Scientist: What surface does this 72-residue minibinder cover on its target, a polyketide cyclase from Actinomycetes?

The target sequence is: MSSSTATATADGDTSARFDRAWDIGTPMTPLGYYPKYGPLPAVVEVRDQTGPWDATGQTRQLMLSDGGYVIEHLVRVDREAGLFVYELSDFQKLFGRLVSGARAEWEYRATNTGTHVRWTYTFFARPGAGLLLEAIVRFAWAPYMRKVLPGILAEIDRHA

The starting binder is: MDFKEFLKEEGFEDVDEAYFIFGAYVFKELLGDDLEYDDVDEKLEQFSEEQKEKGIEEFKKMLEREVEKVEQ

Structure prediction before any mutation:
């Protein structure tokens, strides 16, 4: 019966103005920015992306270095609010037994010196998986996000 | 037994901090040097050797129990 979530957030800044940060960052390929991190697999291929990754309803499949994959579905692309939200499903292997899905949110907010970017993952635990999921998210996924985000921000800076 | 309850019964003063220290240590050992827990070894030094051993072992037992639940 107990249903729970585990959430991790990473924050960072780019000197790019909001419009450039949004236009570069939101459709950006994950390839090259999501490396292997201990037992966490790298993103190694994007398949079946149904558009340029800029509108609600688009989907894609991310192939992972461990032979698994995940499906991403854009559910909110809201430039005025600075919100870019996707849901993840069909996790494979052990993680597929832990979660029914996840929701990830990117928030872009203009600042005096550029743009602040907040990246939040919320995972939805399957029944009975909450304690293990909480530990994995707190001690592995959260540090992973803090390692990934700077590379994404650097790419935005490079093309701004 | 709930890990935080274990910590309280063993006399750890700051249960939330102890949970983080033991969790970070165990995951650093399991997942390798890639993790960003540079100060965990230093923070472990606030505990006695007996506290470290018990805390690490009990955290690992909790993980094993939780993995078994998922694999059932």
């Amino acid at each position: 019966m107990s249903s729970s979530t585990a959430t991790a957030t990473a924050d960072g800044d780019t000197s790019a103005r909001f419009d450039r940060a949004w236009d570069i960052g939101t459709p950006m390929t994950p390839l090259g920015y999501y490396p292997k991190y201990g037992p966490l697999p790298a993103v190694v291929e994007v398949r079946d992306q149904t558009g340029p990754w800029d509108a609600t309803g688009q989907t894609r499949q991310l192939m992972l270095s461990d032979g698994g994959y995940v499906i991403e579905h854009l559910v909110r692309v809201d430039r005025e609010a600075g919100l870019f939200v996707y849901e993840l499903s069909d996790f494979q292997k052990l993680f597929g037994r832990l979660v029914s899905g996840a929701r990830a949110e990117w928030e872009y907010r203009a600042t005096n010196t550029g743009t602040h970017v907040r990246w939040t993952y919320t995972f939805f635990a399957r029944p009975g998986a909450g304690l293990l999921l909480e530990a994995i998210v707190r001690f592995a996924w959260a540090p992973y996000m803090r390692k990934v985000l700077p590379g994404i921000l650097a790419e935005i800076d490079r093309h701004a | 037994m709930d890990f935080k309850e274990f910590l309280k019964e063993e006399g750890f003063e700051d249960v939330d901090e102890a949970y983080f220290i033991f969790g970070a240590y165990v995951f650093k050992e399991l997942l390798g040097d890639d993790l960003e827990y540079d100060d965990v070894d230093e923070k472990l030094e606030q505990f006695s050797e007996e506290q470290k051993e018990k805390g690490i072992e009990e955290f690992k037992k909790m993980l094993e129990r939780e993995v078994e639940k998922v694999e059932q």

Colleague: Mostly a hydrophobic target helix running through Leu131, Leu132, Ala135, Phe139 and Pro143, flanked by a loop around Pro39 and another helix carrying Arg97. The binder covers it with its second and fourth helices and a loop. All structures and binding outcomes here are computed predictions, not measurements. Each trial mutates the best binder so far, which we call the reference.

Scientist: If we swap in Lys69Gln/Glu71Asp, does the binder hold on any differently?

Colleague: Yes, its predicted hold is far weaker. Both positions lie near the end of binder helix 4. Gln69 grazes target Gly128 as lysine does, and Asp71 keeps the salt bridge to target Arg97, so the contacts don't explain the loss.

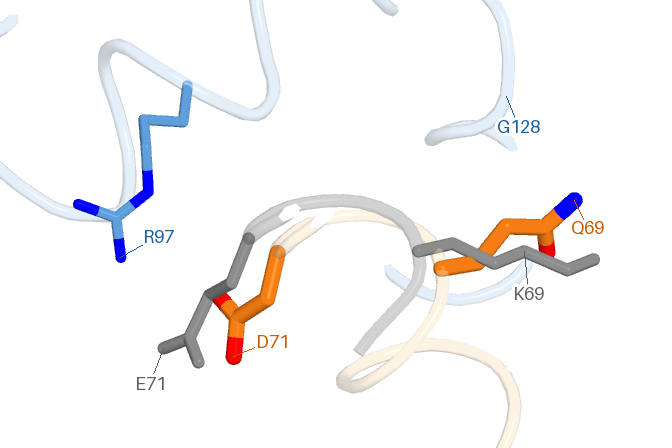
Lys69Gln/Glu71Asp, with old side chains in gray, new ones in orange, and target Arg97 and Gly128 in blue. Each close-up shows one of several predicted models, with close polar atoms joined by dashes; a bond that most other predictions lack is treated as absent in the text.

Scientist: If Leu63Arg were the only difference from the reference, would binding stay the same?

Colleague: No, predicted binding drops sharply. Leu63, on binder helix 4, lightly touches target Leu132 and Ala135, and with arginine the binder has no reliable placement. A long, charged side chain probably fits poorly beside those nonpolar residues.

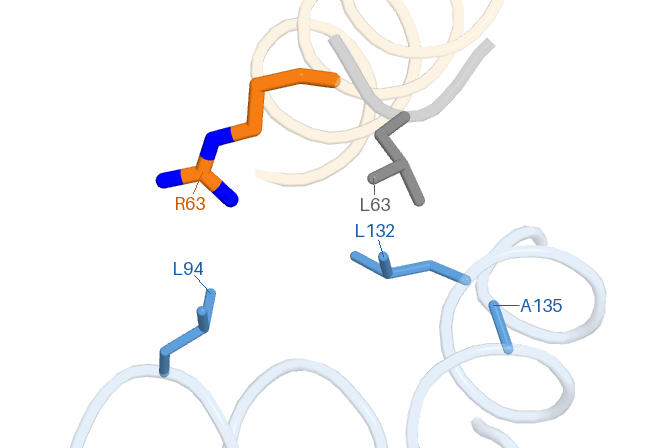
Leu63Arg laid onto the reference pose, near target Leu94, Leu132 and Ala135.

Scientist: Is Tyr19Phe a neutral mutation?

Colleague: No, it's predicted to be detrimental. Tyr19, on binder helix 2, rests against target Arg138 and Phe139, whereas phenylalanine hardly reaches them. Only the hydroxyl is removed, so it seems to help maintain that contact.

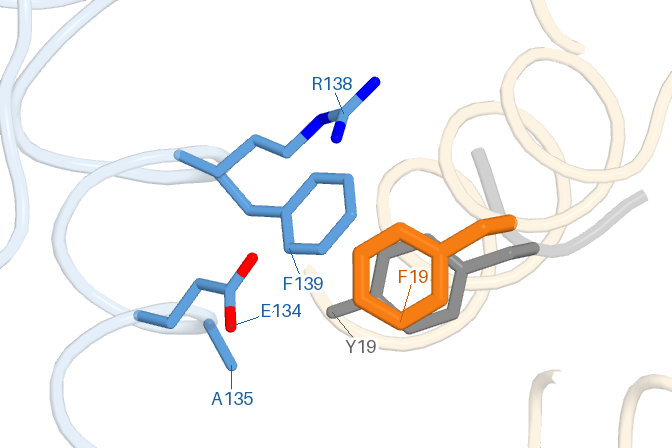
Tyr19Phe with target Glu134, Ala135, Arg138 and Phe139.

Scientist: Does Glu36Arg do anything to binding at all?

Colleague: Not really, the prediction is about level, and the reference stays. Glu36, in the binder's loop, skims target Arg146; arginine skims that residue plus the target's Tyr37 and Pro143. Such glancing contacts may be why reversing the charge matters so little.

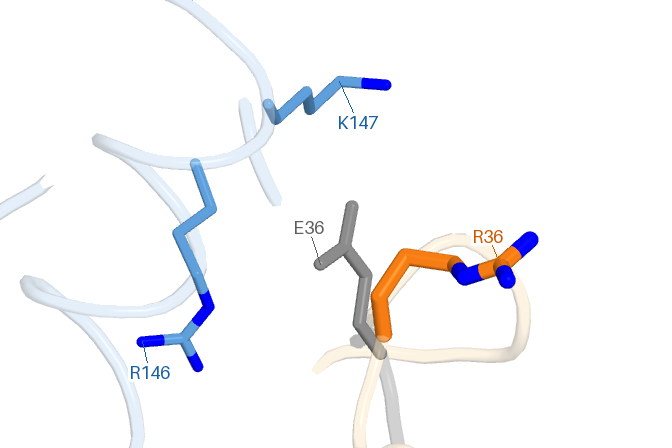
Glu36Arg beside target Arg146 and Lys147.

Scientist: Can Leu63Asn/Val67Glu out-bind the reference?

Colleague: No, it's predicted to fall far short. On binder helix 4, Val67 sits against target Leu132, and Leu63 brushes target Leu132 and Ala135. The variant's position is uncertain. Polar groups likely pay to shed water against this greasy patch, though either mutation could be responsible.

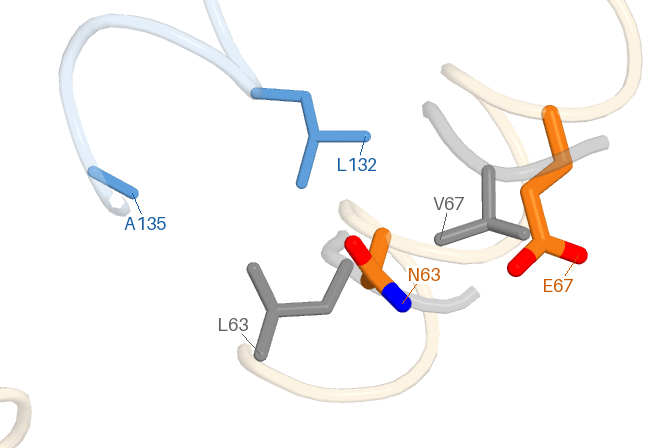
Leu63Asn/Val67Glu overlaid on the reference pose, with target Leu132 and Ala135.

Scientist: What is the impact of Phe27Leu on binding strength?

Colleague: Computed strength decreases greatly. Phe27, on binder helix 2, nestles among target Ala135, Ile136, Phe139 and Ala140, and the leucine variant yields no dependable complex. Leucine is hydrophobic too, so the ring's size and flat shape appear to matter.

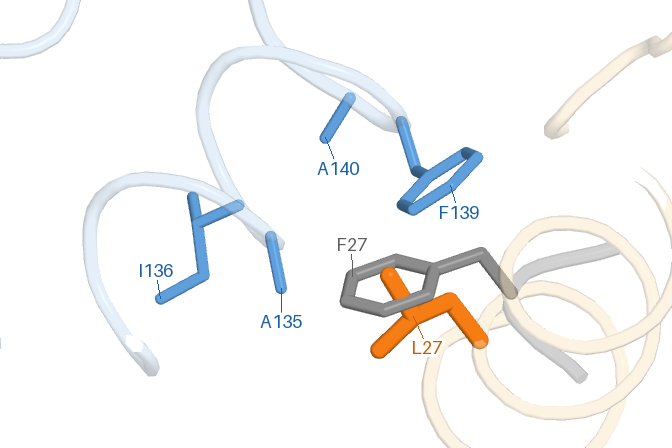
Phe27Leu among target Ala135, Ile136, Phe139 and Ala140.

Scientist: With Phe20Leu/Met62Phe swapped in, does the binder's hold change?

Colleague: Yes, it's predicted to hold on better, and this becomes the reference. On binder helix 2, Phe20 contacts target Phe139, while Leu20 meets both Arg138 and Phe139. On binder helix 4, Met62 has no steady contact, while Phe62 lies against target Leu131. Both add packing, so neither gets sole credit.

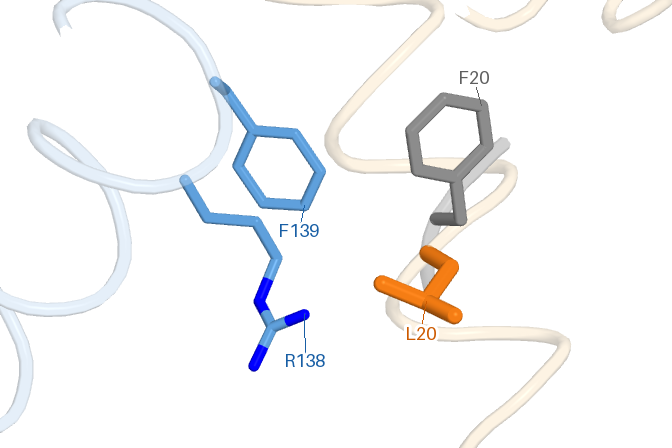
Phe20Leu with target Arg138 and Phe139.

Scientist: If only Leu20Lys/Glu66Leu differed from this new reference, would binding remain the same?

Colleague: No, it's expected to decrease. Binder Lys20 trades leucine's packing for a positive charge near target Arg138, which probably repels it. On binder helix 4, Leu66 contacts target Leu131 and Leu132 as glutamate does. Binder Val70 gains contact with target Leu132, but binder Phe62 loses target Leu131, another possible cost.

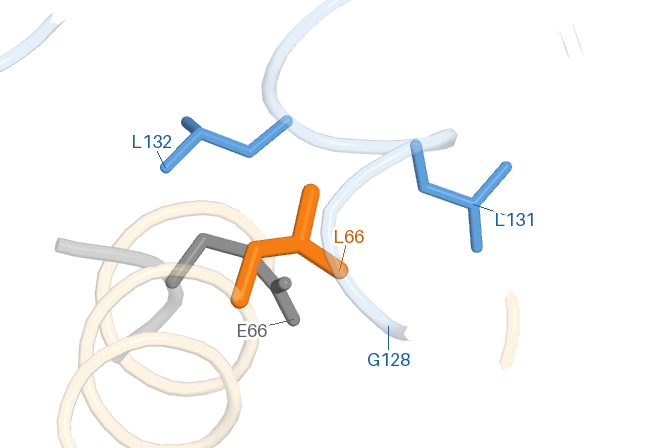
Glu66Leu near target Gly128, Leu131 and Leu132.

Scientist: Is Phe62Gln neutral as far as binding goes?

Colleague: No, it's modelled as detrimental. The binder's Phe62 presses against target Leu131, while glutamine only grazes it. A flexible polar amide is presumably a poorer partner for leucine than a nonpolar ring.

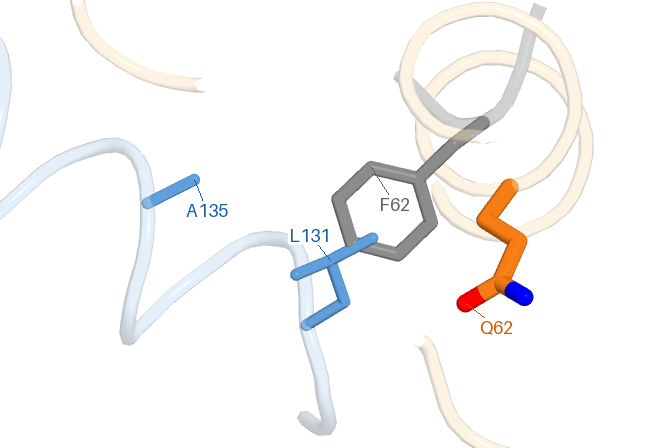
Phe62Gln beside target Leu131 and Ala135.

Scientist: Does Phe27Leu/Phe59Tyr affect binding at all?

Colleague: Yes, it greatly weakens predicted binding. In the reference, Phe27 fills its site beside target Phe139, which Phe59 also contacts from binder helix 4. The variant can't be placed with confidence. Phe27Leu is already very damaging alone, so this trial says little about tyrosine at 59.

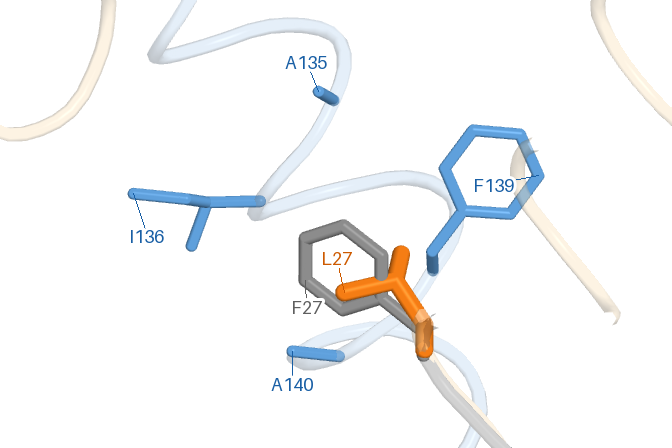
Phe27Leu laid onto the reference pose, among target Ala135, Ile136, Phe139 and Ala140.

Scientist: Can the Leu20Pro/Gly23Asn variant beat the reference?

Colleague: No, its predicted binding falls far short. Binder Leu20 lies against target Arg138 and Phe139, and Gly23, a turn along the same helix, just touches Phe139. No clear binding arrangement emerges for the variant. Proline may disrupt the helix's backbone hydrogen bonding, and asparagine may crowd the target's ring.

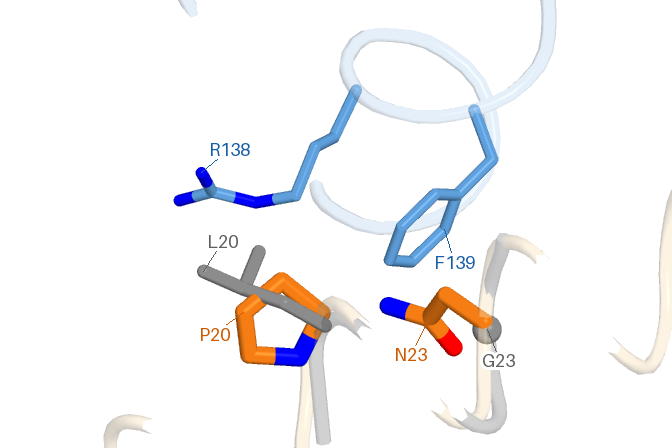
Leu20Pro/Gly23Asn superimposed on the reference pose, with target Arg138 and Phe139.

Scientist: How does Leu31Val/Glu66Tyr affect binding strength?

Colleague: Predicted strength falls steeply. Leu31, on binder helix 2, contacts the target's Tyr37, Pro39 and Ala140, while binder Glu66 lies along target Leu131 and Leu132. The new contacts are uncertain because the variant doesn't dock convincingly. Valine may be too short, tyrosine too bulky, or both.

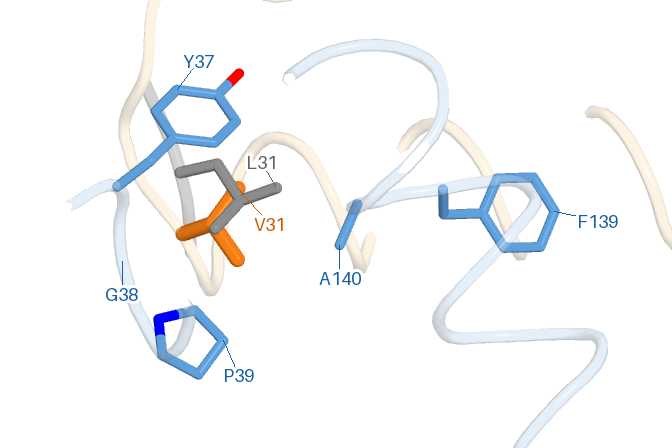
Leu31Val laid onto the reference pose, near target Tyr37, Pro39 and Ala140.

Scientist: If we swap in Gly23Lys, does the binder grip any differently?

Colleague: Yes, it's predicted to lose much of its grip. Binder Gly23 makes only faint contact with target Phe139, yet lysine there leaves no trustworthy placement. Glycine's lack of a side chain probably leaves room for that ring. A positive charge near target Arg138 could also hurt.

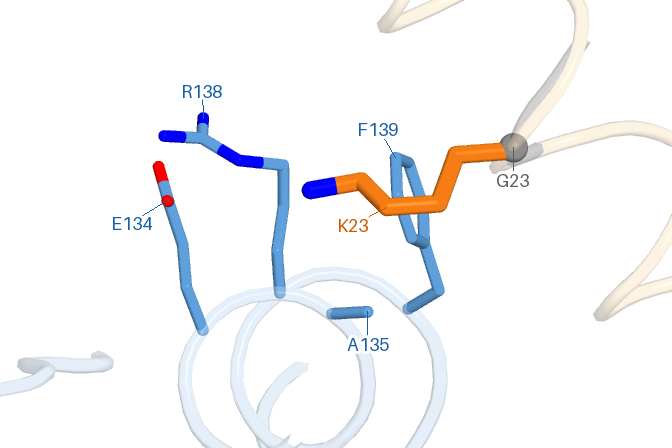
Gly23Lys overlaid on the reference pose, with target Ala135, Arg138 and Phe139.

Scientist: Would binding stay the same with Phe62Leu/Glu66Tyr as the only difference?

Colleague: No, computed binding decreases sharply. Binder Phe62 and Glu66 both lean on target Leu131, with Glu66 also covering target Leu132, and the variant's pose is unresolved. Both trials containing Glu66Tyr fare badly, which casts suspicion on tyrosine, but each includes another mutation that could cost packing.

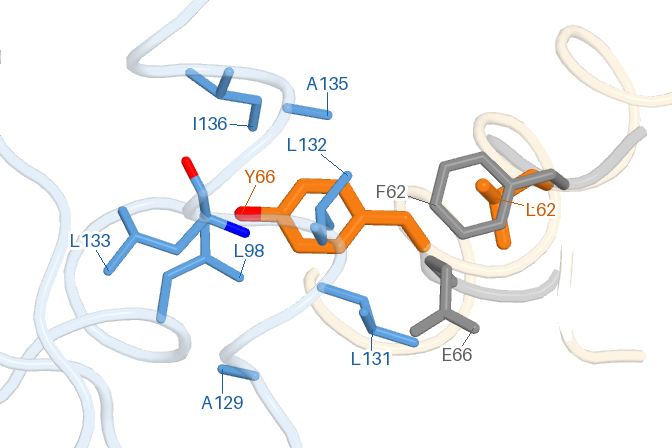
Phe62Leu/Glu66Tyr laid onto the reference pose, around target Leu131, Leu132 and Ala135.

Scientist: Is Gly23Ala/Glu66Gly a neutral change?

Colleague: No, it's predicted to be highly detrimental. The variant has no well-defined position on the target. Alanine adds a methyl where binder Gly23 approaches target Phe139. Glycine at binder position 66 removes the side chain touching target Leu131 and Leu132, and may loosen the helix. Either could explain the loss.

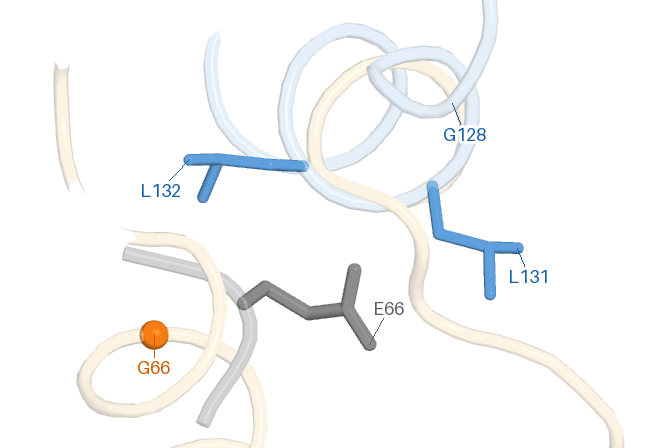
Glu66Gly superimposed on the reference pose, near target Gly128, Leu131 and Leu132.

Scientist: Does Leu20Lys/Gly23Met do anything to binding?

Colleague: Yes, modelled binding is much weaker. The reference offers Leu20 and Gly23 to target Phe139, with Leu20 also against target Arg138; the variant gives no reliable contacts to compare. Lysine may repel the arginine, while methionine may occupy the space the ring needs.

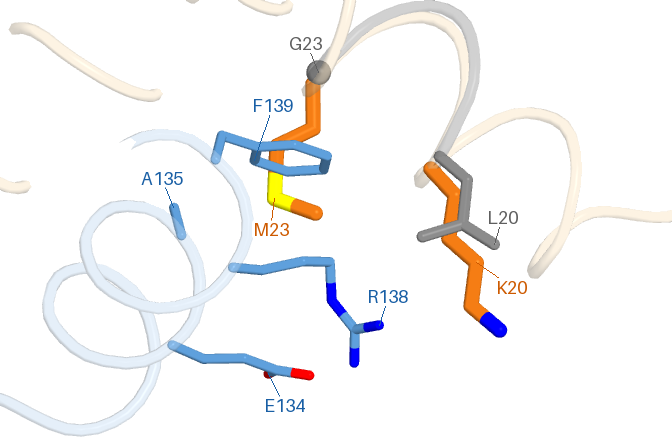
Leu20Lys/Gly23Met overlaid on the reference pose, with target Glu134, Ala135, Arg138 and Phe139.

Scientist: Can Glu71Leu out-bind the reference?

Colleague: Yes, the prediction says it can, and it becomes the reference. Binder Glu71, salt-bridged to target Arg97 in the starting design, hardly touches it once Phe20Leu/Met62Phe is present. Leu71 settles against target Leu94 and makes a backbone hydrogen bond to Arg97. It apparently exchanges a marginal charged contact for useful hydrophobic packing.

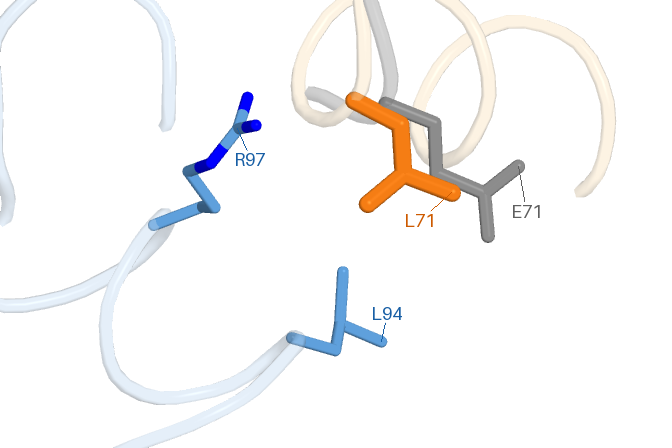
Glu71Leu with target Leu94 and Arg97.

Scientist: What impact does Phe62Tyr have on binding strength?

Colleague: Predicted strength decreases. Binder Phe62 rests on target Leu131, but tyrosine scarcely touches it. The added hydroxyl may be awkward to accommodate and shift the ring. As with glutamine, a more polar residue here loses packing.

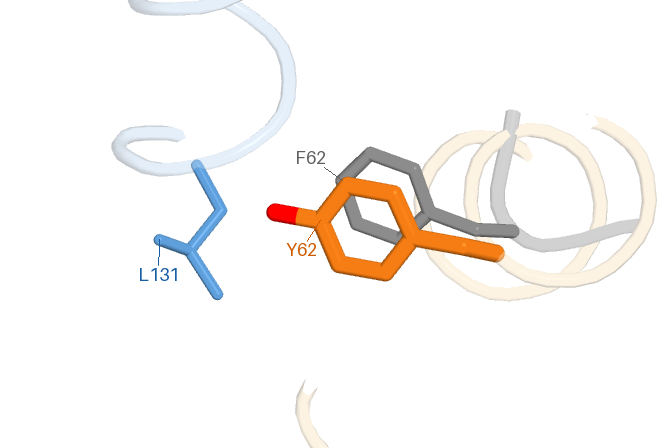
Phe62Tyr beside target Leu131.

Scientist: Which design comes out best overall?

Colleague: The one carrying Phe20Leu/Met62Phe/Glu71Leu. It's predicted to bind far better than the start, and its interface is modelled with confidence.

Its sequence is: MDFKEFLKEEGFEDVDEAYLIFGAYVFKELLGDDLEYDDVDEKLEQFSEEQKEKGIEEFKKFLEREVEKVLQ

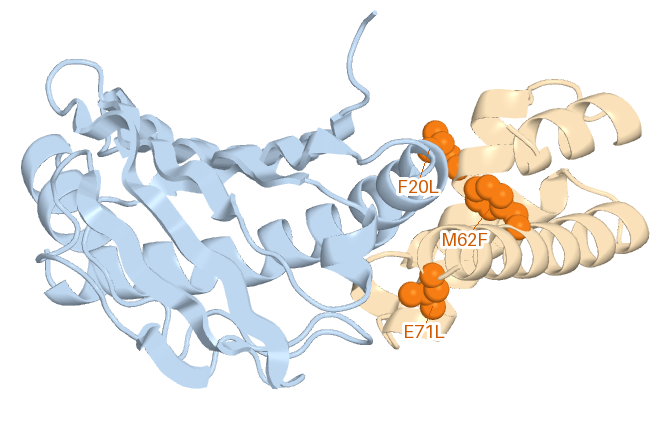
The whole final complex, with the target pale blue, the binder pale orange, and the Phe20Leu/Met62Phe/Glu71Leu side chains as orange spheres.

Scientist: So what does this target want from a binder?

Colleague: The predictions favor a close hydrophobic fit around target Phe139, supplied by binder Tyr19, Leu20, Ala24, Phe27 and Phe59. They prefer phenylalanine to leucine at 27 and tyrosine to phenylalanine at 19. They also favor glycine at 23, probably for the room it leaves, although only lysine is tried there alone. Nearby, binder Leu31 reaches the target loop around Pro39, and the binder's own Tyr37 hydrogen-bonds to the backbone of target Phe139.

Along binder helix 4, they favor covering the target's leucines: Phe62 on Leu131, Val67 on Leu132, Val70 on Leu94 and Leu98, and Leu71 on Leu94. Binder Glu66 also packs here despite its charge; every variant replacing it does worse, but always with a second mutation. Binder position 36 looks more tolerant, since reversing its charge is about neutral in the starting design, though Glu36 forms a salt bridge with target Arg146 in the final one.

The predictions argue against charged or polar replacements for binder Leu63, more polar residues at 62, added bulk at 23 and, less certainly, lysine or proline at 20. As positions 23 and 63 suggest, a residue can make very little contact with this target and still be costly to change.